# Reshaping a nanobody against Helicobacter pyrroline-5-carboxylate reductase

The starting design is a 126-residue nanobody that rests its CDR2 and CDR3 loops on a largely helical face of Helicobacter pyrroline-5-carboxylate reductase, with CDR1 adding a polar contact.

Target: MNNLLFIGYGHMTQAILKGMRAFLNPQQNIIIAGRNPANIEPFLKQEGLDFIKLKACNTICVDDMVVFLTLKPYAFNQFTYTGVANAVLSALAGVSIATLKQHLTANVFVRFMPNIAASMGLSATTMYLEPANTPQTPHLVTLLECFGSVVSVDKEHLIDASMATNGSSLAFLSLVAQGLIDAGVREGLSYKQAFRLVQRSFEGFASLLTTQSPQDITTAICTPGGASIEGLSVLEDRGVRGALMQACHAAVNKYR

Starting design: QVQLVESGGGPVEAGGSLRLSCAASGRTDSINVMAWFRQAPGKEREFLSVLVIRTDYSSIADSVKGRFTMSRDPAKITVYLQMNGLKPEDTAVYYCAALRRPSILDLDDPSTYDDWGQGTQVTVSS

Backbone model:
Amino acid sequence: MNNLLFIGYGHMTQAILKGMRAFLNPQQNIIIAGRNPANIEPFLKQEGLDFIKLKACNTICVDDMVVFLTLKPYAFNQFTYTGVANAVLSALAGVSIATLKQHLTANVFVRFMPNIAASMGLSATTMYLEPANTPQTPHLVTLLECFGSVVSVDKEHLIDASMATNGSSLAFLSLVAQGLIDAGVREGLSYKQAFRLVQRSFEGFASLLTTQSPQDITTAICTPGGASIEGLSVLEDRGVRGALMQACHAAVNKYR
Amino acid sequence: QVQLVESGGGPVEAGGSLRLSCAASGRTDSINVMAWFRQAPGKEREFLSVLVIRTDYSSIADSVKGRFTMSRDPAKITVYLQMNGLKPEDTAVYYCAALRRPSILDLDDPSTYDDWGQGTQVTVSS
Repeated sequence: MNNLLFIGYGHMTQAILKGMRAFLNPQQNIIIAGRNPANIEPFLKQEGLDFIKLKACNTICVDDMVVFLTLKPYAFNQFTYTGVANAVLSALAGVSIATLKQHLTANVFVRFMPNIAASMGLSATTMYLEPANTPQTPHLVTLLECFGSVVSVDKEHLIDASMATNGSSLAFLSLVAQGLIDAGVREGLSYKQAFRLVQRSFEGFASLLTTQSPQDITTAICTPGGASIEGLSVLEDRGVRGALMQACHAAVNKYR
Repeated sequence: QVQLVESGGGPVEAGGSLRLSCAASGRTDSINVMAWFRQAPGKEREFLSVLVIRTDYSSIADSVKGRFTMSRDPAKITVYLQMNGLKPEDTAVYYCAALRRPSILDLDDPSTYDDWGQGTQVTVSS
């Protein structure tokens, strides 16, 4: 796919472009379009992406383009779209493919939900395609993999459900990280020491999950009568699992 | 680095079937995409099929759709090309290719791929 069109130039667009920077070929036709795409010029210069073309327009031709919709959900229907896209890849929260089809024509529609780690190439991205499996599908999957890992789902509503696992979950993990850092300070560590230890612990935990379930990790750490099982018992008594399930459900319901 | 070895080629009568295999070795954990191409005498390499390893999404070229099927062994990085209803115009050297990194390039373009096998000859007699 040599023709990329980004409609939107805010934080999501910038995170995706930064995460895929190493894979962008200056000889490809890459365009950022919208009302004021010049606003992204400082970012493009900073990241060495100033070969990307900018088009200020109210009518957007999508012919033969792979189109990223990365603007605010309320703005996408303020433009007139012409032509037939090769694919439309929408990051618009709460906007169904049926709604997109009212404004856009494409050979394939994709909804995807990345997270903020996309800028580091570490997004956990959920993807739904309609139609589900076309000649274009492998190309679109490898394209999304340029800024992280991709998990496909077979029903569109599961994109919204993925807010629980990879959308808002980084905010929930940030709360956990802050609690552990503060706990370390309470026990006598400096804030800098506690922060570094918690950061490294998250890195190690993510690596353990590649080969072990959360239950396996817990069992390995919680020796009989040891300190870890005592701490875990307090968390279970406080209902931490239930609280997380409720928080995730609330986030998912925002779009229902 | 990745090494690719194709096998399963040979002579076959028109209407017959063959199953090609491509076994990958070396740094196989780095493989993102595997593909099949063919090259008839005096022609350019022709895209046949592609498979994304982590998701099993695949596609097949229109020229062989309905006759050729790509699959893989879930336990190893080995991909297969099942070829049914073979015709004399299918006579070619069949190549396996691998792409080790995600790419925004076209997966049906031979220049996209990092690693290539030596090829296996398929000869379809009339």

All structures and binding effects here are computed, so experiments could tell a different story. Numbering is sequential along each chain and follows no antibody scheme. Each step changes the binder and is compared with the best design so far.

## Step 1

Q: Serine goes in place of Asn32, glutamate in place of Ser103 and alanine in place of Leu107. The old residues touch target Glu145, Thr142 and the Pro138/His139/Thr142 patch, respectively. How does this variant bind?

A: Far more weakly, by prediction, and it has no reliable pose. Alanine may leave a gap, but the changes cannot be separated.

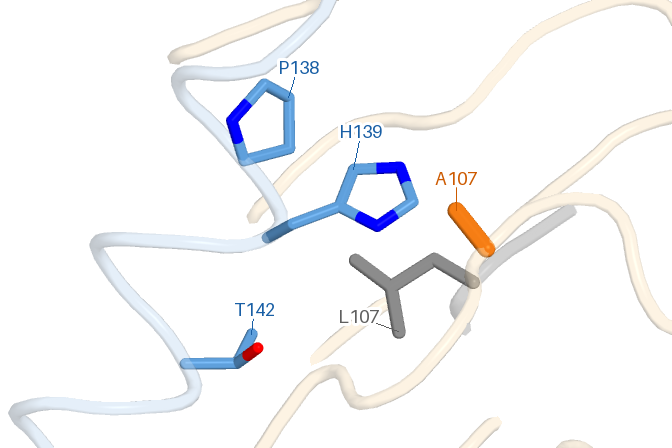
Alanine (orange) in place of Leu107 (gray), overlaid on the earlier pose, with target Pro138, His139 and Thr142 (blue). The close-ups each come from a single predicted structure, whose polar contacts are dashed; the discussion ignores those that don't recur across predictions.

## Step 2

Q: Glutamine goes in place of Asn32, and leucine in place of both Ser58 and Ser59. Asn32 hydrogen-bonds to target Glu145, Ser58 grazes the surface, and Ser59 rests on target Pro135 and Pro138. What happens to affinity?

A: Predicted affinity falls steeply. No dependable pose emerges, though leucine might crowd the target's prolines.

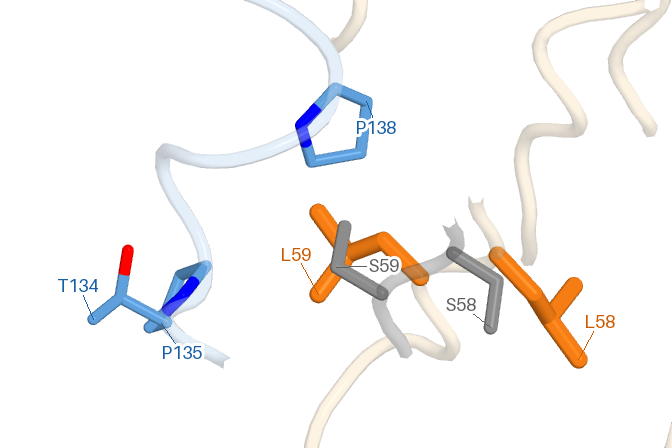
Leucines in place of Ser58 and Ser59, with target Thr134, Pro135 and Pro138.

## Step 3

Q: Leu107 lies against target Pro138, His139 and Thr142. True or false: phenylalanine in its place boosts affinity.

A: False; computed affinity drops sharply, and the pose becomes uncertain. Both residues are hydrophobic, so shape probably matters here.

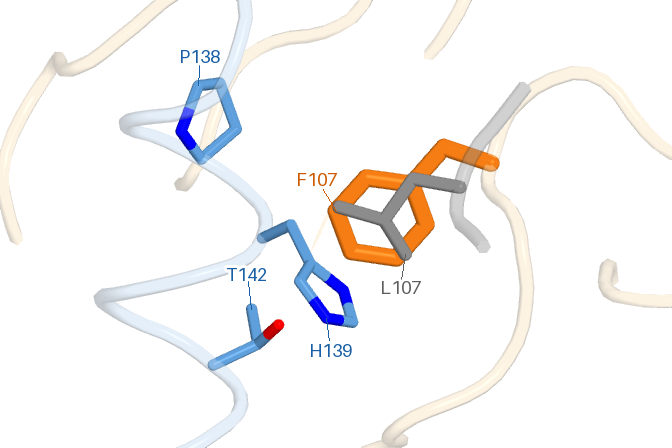
Phenylalanine in place of Leu107, with target Pro138, His139 and Thr142.

## Step 4

Q: Tryptophan goes in place of Ser58, leucine of Ser103, arginine of Ile104 and histidine of Leu105. Ile104 nestles among target Phe23, Leu24, Gln28 and Leu143, Ser103 hydrogen-bonds to target Thr142, and the others touch lightly. Does binding strengthen or weaken?

A: It is predicted to weaken greatly, with no clear pose. Putting arginine's charge in a hydrophobic patch is one plausible cause.

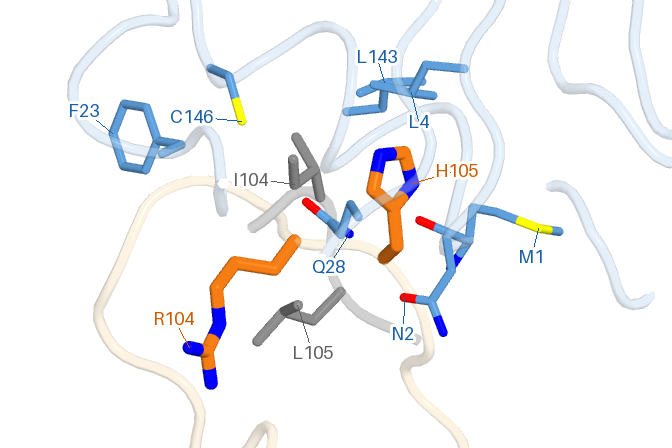
Arginine and histidine in place of Ile104 and Leu105, overlaid near target Phe23, Gln28 and Leu143.

## Step 5

Q: Arginine goes in place of Asn32, leucine of Ile104 and valine of Asp106. The old residues meet target Glu145, the Phe23 patch and Met1, respectively. Does recognition improve?

A: No, modelled recognition worsens. Without a trustworthy pose, the cause stays open.

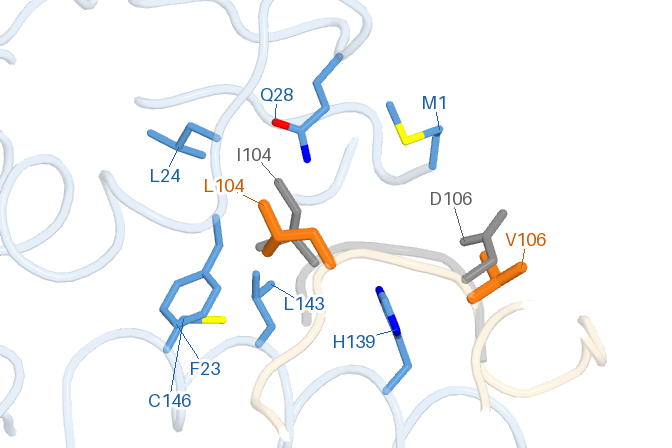
Leucine and valine in place of Ile104 and Asp106, with target Met1, Phe23 and Leu143.

## Step 6

Q: Isoleucine goes in place of Val52, asparagine of Ile104 and threonine of Leu107. Val52 touches target Pro138 and Val141, while the others cover the target's Phe23 and His139 patches. Does the interaction weaken?

A: Yes, it is expected to weaken severely. The pose is unresolved, but the polar replacements probably sacrifice hydrophobic packing.

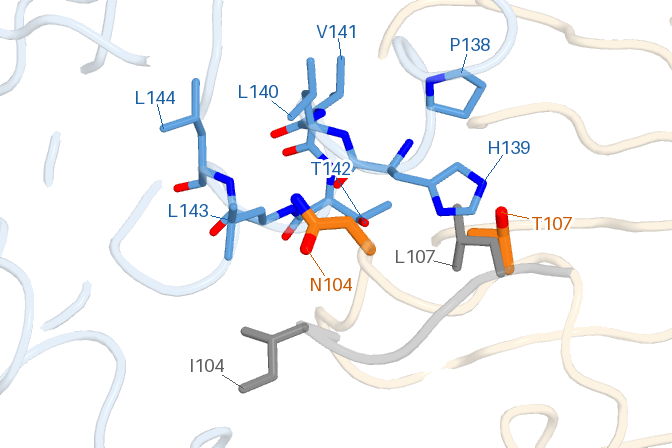
Asparagine and threonine in place of Ile104 and Leu107, overlaid near target His139, Thr142 and Leu143.

## Step 7

Q: Valine goes in place of Ile104, leucine of Asp106 and isoleucine of Leu107. Their target partners include Phe23, Met1 and His139, respectively. How does this variant bind?

A: More weakly, by prediction, with no settled pose. Isoleucine's different branching or the loss of aspartate's hydrogen bond could contribute.

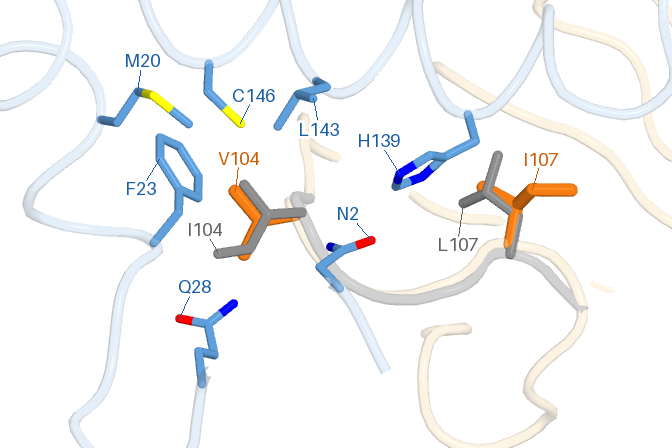
Valine and isoleucine in place of Ile104 and Leu107, with target Phe23, His139 and Leu143.

## Step 8

Q: Leu107 covers target Pro138, His139 and Thr142. How does serine in its place affect affinity?

A: Predicted affinity decreases greatly, and no convincing pose remains. Both small serine and bulky phenylalanine fare badly alone, suggesting a close fit for leucine.

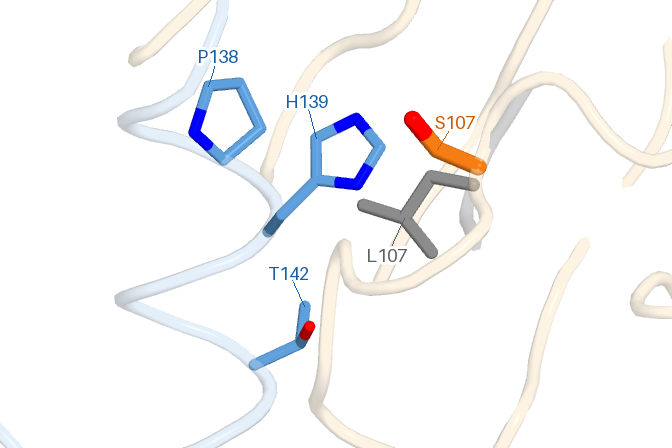
Serine in place of Leu107, overlaid near target Pro138, His139 and Thr142.

## Step 9

Q: Tyr57 contacts target Met127, Leu129, Thr137 and Val141 and hydrogen-bonds to target Ser152. True or false: asparagine in its place boosts affinity.

A: False; computed affinity stays about level, and the starting design remains the best so far. Asn57 keeps the hydrogen bond and still meets target Thr137 and Val141, so the ring seems dispensable.

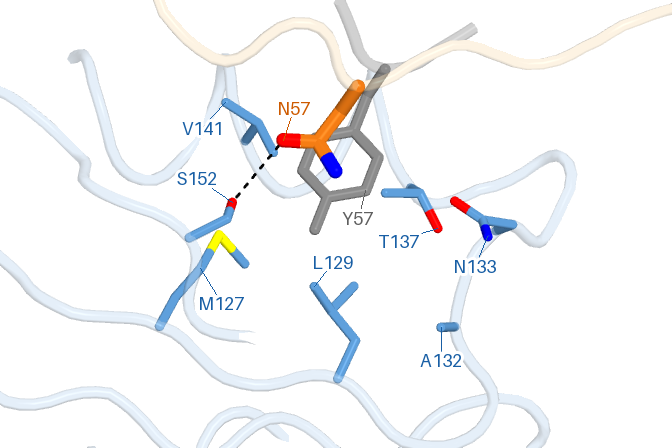
Asparagine in place of Tyr57, with target Thr137, Val141 and Ser152.

## Step 10

Q: The backbone of Ser103 hydrogen-bonds to target Thr142. Does threonine in place of Ser103 strengthen or weaken binding?

A: It is predicted to strengthen it, and the change is kept. The same bond persists, so contacts do not explain the gain. Threonine's branching may steady the loop.

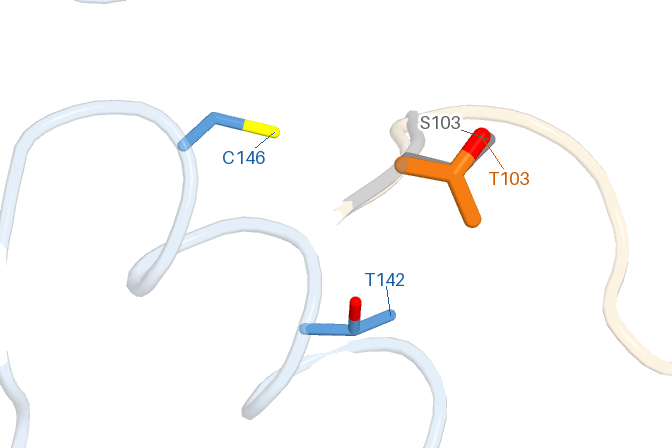
Threonine in place of Ser103, with target Thr142 and Cys146.

## Step 11

Q: Leu105 only brushes target Gln28. Does asparagine in its place improve recognition?

A: No; modelled recognition is about the same, and the change is set aside. Asn105 hydrogen-bonds to target Gln28 and, through its backbone, to target His139. Binder Leu107 loses its own bond to that histidine, perhaps cancelling the benefit.

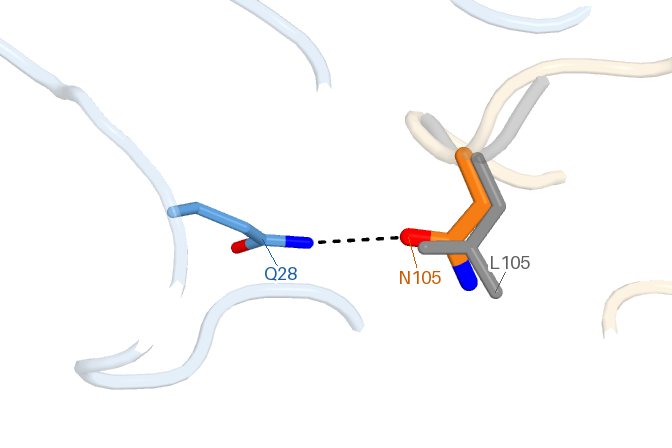
Asparagine in place of Leu105, with target Gln28.

## Step 12

Q: Aspartate goes in place of Ser58, leucine of Pro102 and phenylalanine of Leu107. Ser58 skims the surface, Pro102 meets target Phe23, Glu145 and Cys146, and Leu107 covers the target's His139 patch. Does the interaction weaken?

A: Yes, the predicted loss is large and the pose unreliable. Phenylalanine could account for this, as in step 3, leaving proline's importance unsettled.

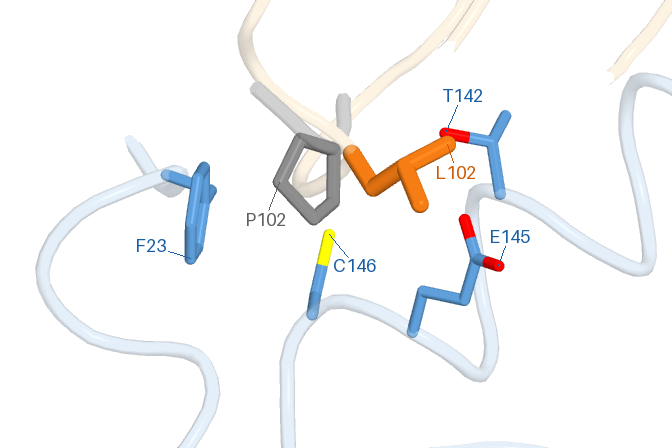
Leucine in place of Pro102, overlaid near target Phe23, Glu145 and Cys146.

## Step 13

Q: Isoleucine goes in place of Tyr57, tryptophan of Ser58 and serine of Asp106. Tyr57 and Asp106 hydrogen-bond to target Ser152 and Met1, respectively, while Ser58 grazes target Thr134 and Pro138. How does this variant bind?

A: More tightly, by prediction, and all three changes carry forward. Both hydrogen bonds vanish, and Trp58 and Ser106 make only glancing contact. Ile57 sits against target Thr137, Pro138 and Val141, and binder Val52 gains contact with that valine. Nonpolar packing may explain the gain, though no change is isolated.

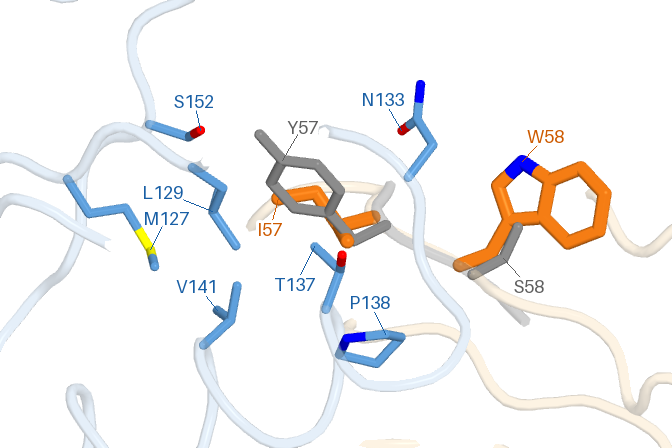
Isoleucine and tryptophan in place of Tyr57 and Ser58, with target Thr137, Pro138 and Val141.

## Step 14

Q: Methionine goes in place of Val50, histidine of Arg101, and aspartate of both Leu105 and Leu107. Val50 touches target Pro138, Arg101 touches target Phe23, and both leucines engage target His139. What happens to affinity?

A: Predicted affinity plunges, with no credible pose. Charge at position 107 is a likely contributor, given that site's sensitivity.

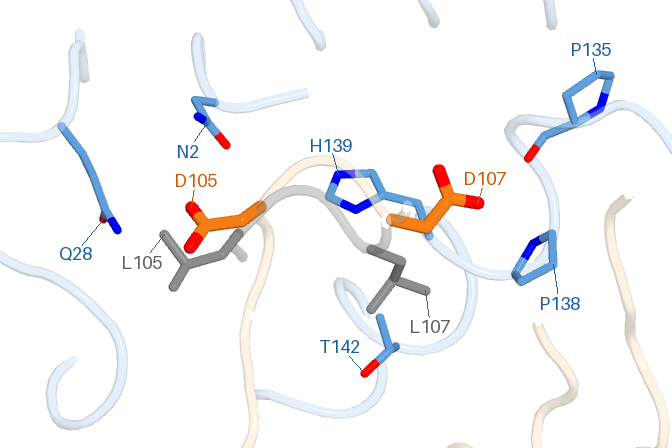
Aspartates in place of Leu105 and Leu107, overlaid near target Gln28, His139 and Thr142.

## Step 15

Q: Threonine goes in place of Ser30, serine of Asn32, valine of Ile104 and asparagine of Leu105. Ser30 has no steady partner, Asn32 hydrogen-bonds to target Thr142 and Glu145, Ile104 meets target Leu4, Leu24, Gln28 and Leu143, and the backbone of Leu105 bonds to target His139. True or false: affinity rises.

A: True, computed affinity goes up, and all four changes are kept. Val104 touches target Phe23, Leu24 and Leu143, and its backbone hydrogen-bonds to target Asn2. Asn105 bonds to target Gln28, while Ser32 loses asparagine's bonds and Thr30 stays free. The new bonds may help, although Asn105 alone is neutral in step 11.

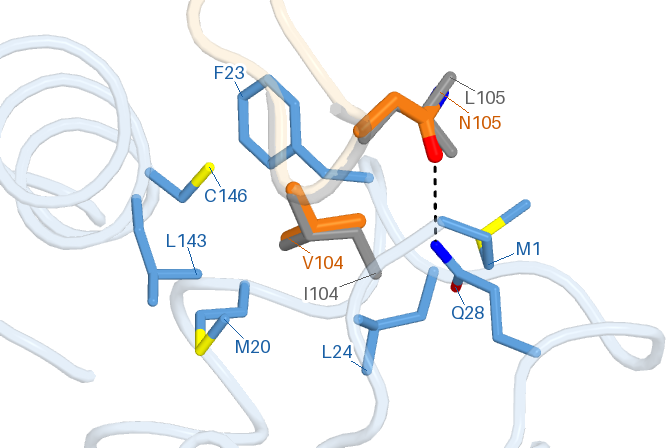
Valine and asparagine in place of Ile104 and Leu105, with target Phe23, Leu24 and Gln28.

## Step 16

Q: Glutamate goes in place of Asp56, tyrosine of Arg101 and proline of Asp109. Only Arg101 has a steady partner, target Phe23. Does binding strengthen or weaken?

A: Neither; predicted binding stays about the same, and none is kept. Tyr101 merely brushes target Phe23 and the others remain unengaged, suggesting these positions contribute little.

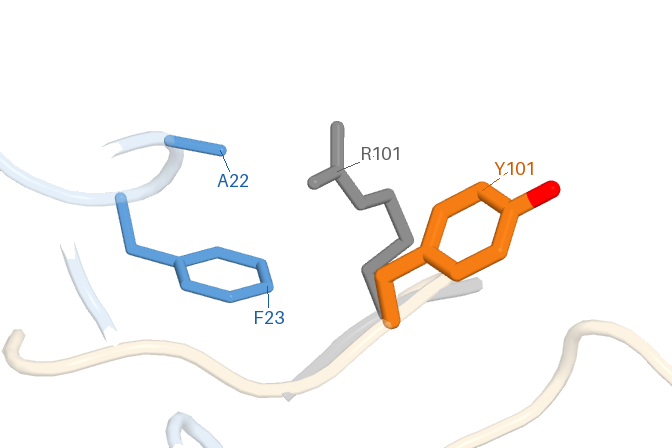
Tyrosine in place of Arg101, with target Ala22 and Phe23.

## Step 17

Q: Methionine goes in place of Ile57, aspartate of Asn105 and lysine of Leu107. The old residues meet the target's Val141 patch, Gln28 and His139 patch, respectively. Does recognition improve?

A: No, modelled recognition is far worse and the pose is uncertain. Losing leucine's fit is again a likely cause.

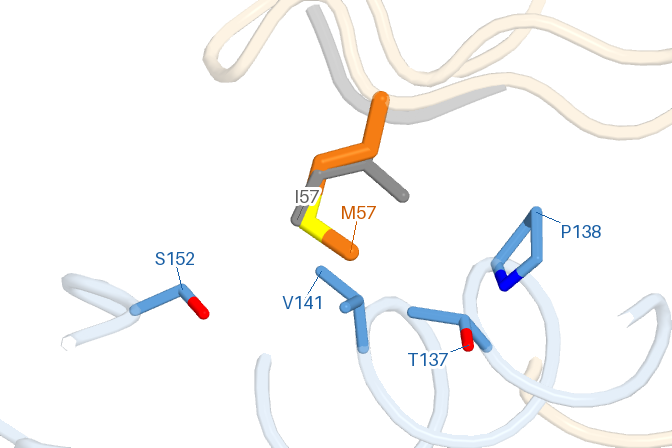
Methionine in place of Ile57, overlaid near target Thr137, Pro138 and Val141.

## What this target wants

The overall best is the design from step 15. It is predicted to bind far better than the start, with moderate confidence in its interface, and carries Thr30, Ser32, Ile57, Trp58, Thr103, Val104, Asn105 and Ser106.

Final design: QVQLVESGGGPVEAGGSLRLSCAASGRTDTISVMAWFRQAPGKEREFLSVLVIRTDIWSIADSVKGRFTMSRDPAKITVYLQMNGLKPEDTAVYYCAALRRPTVNSLDDPSTYDDWGQGTQVTVSS

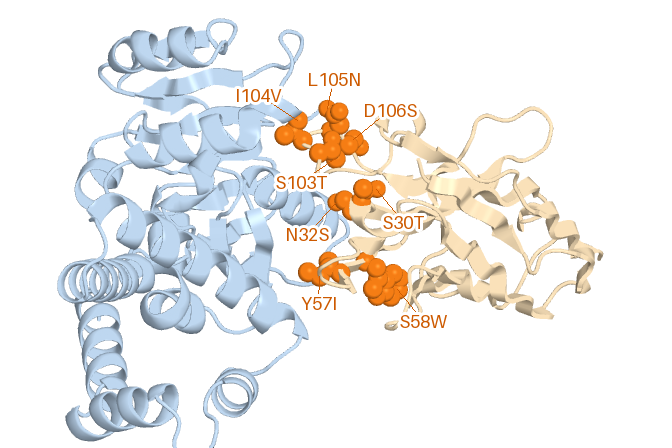
The final complex, with the target pale blue, the binder pale orange and side chains that differ from the start as orange spheres.

The predictions favor compact nonpolar side chains against the target's helices. In CDR3, that means Leu107 on target Pro138, His139 and Thr142, and a branched hydrophobic residue such as Val104 on target Phe23, Leu24 and Leu143, with binder Pro102 packing alongside. Threonine is favored over serine at 103, the only gain traced to a single change, and Asn105 offers target Gln28 a polar partner. In CDR2, Val50, Val52, Ile57 and the small Ser59 gather around target Pro138, and position 57 appears to need no aromatic ring.

The predictions argue most strongly against replacing Leu107, since every variant that does so fares worse. They also disfavor polar or charged residues at 104 and bulk at 59, though that evidence comes only from combined changes.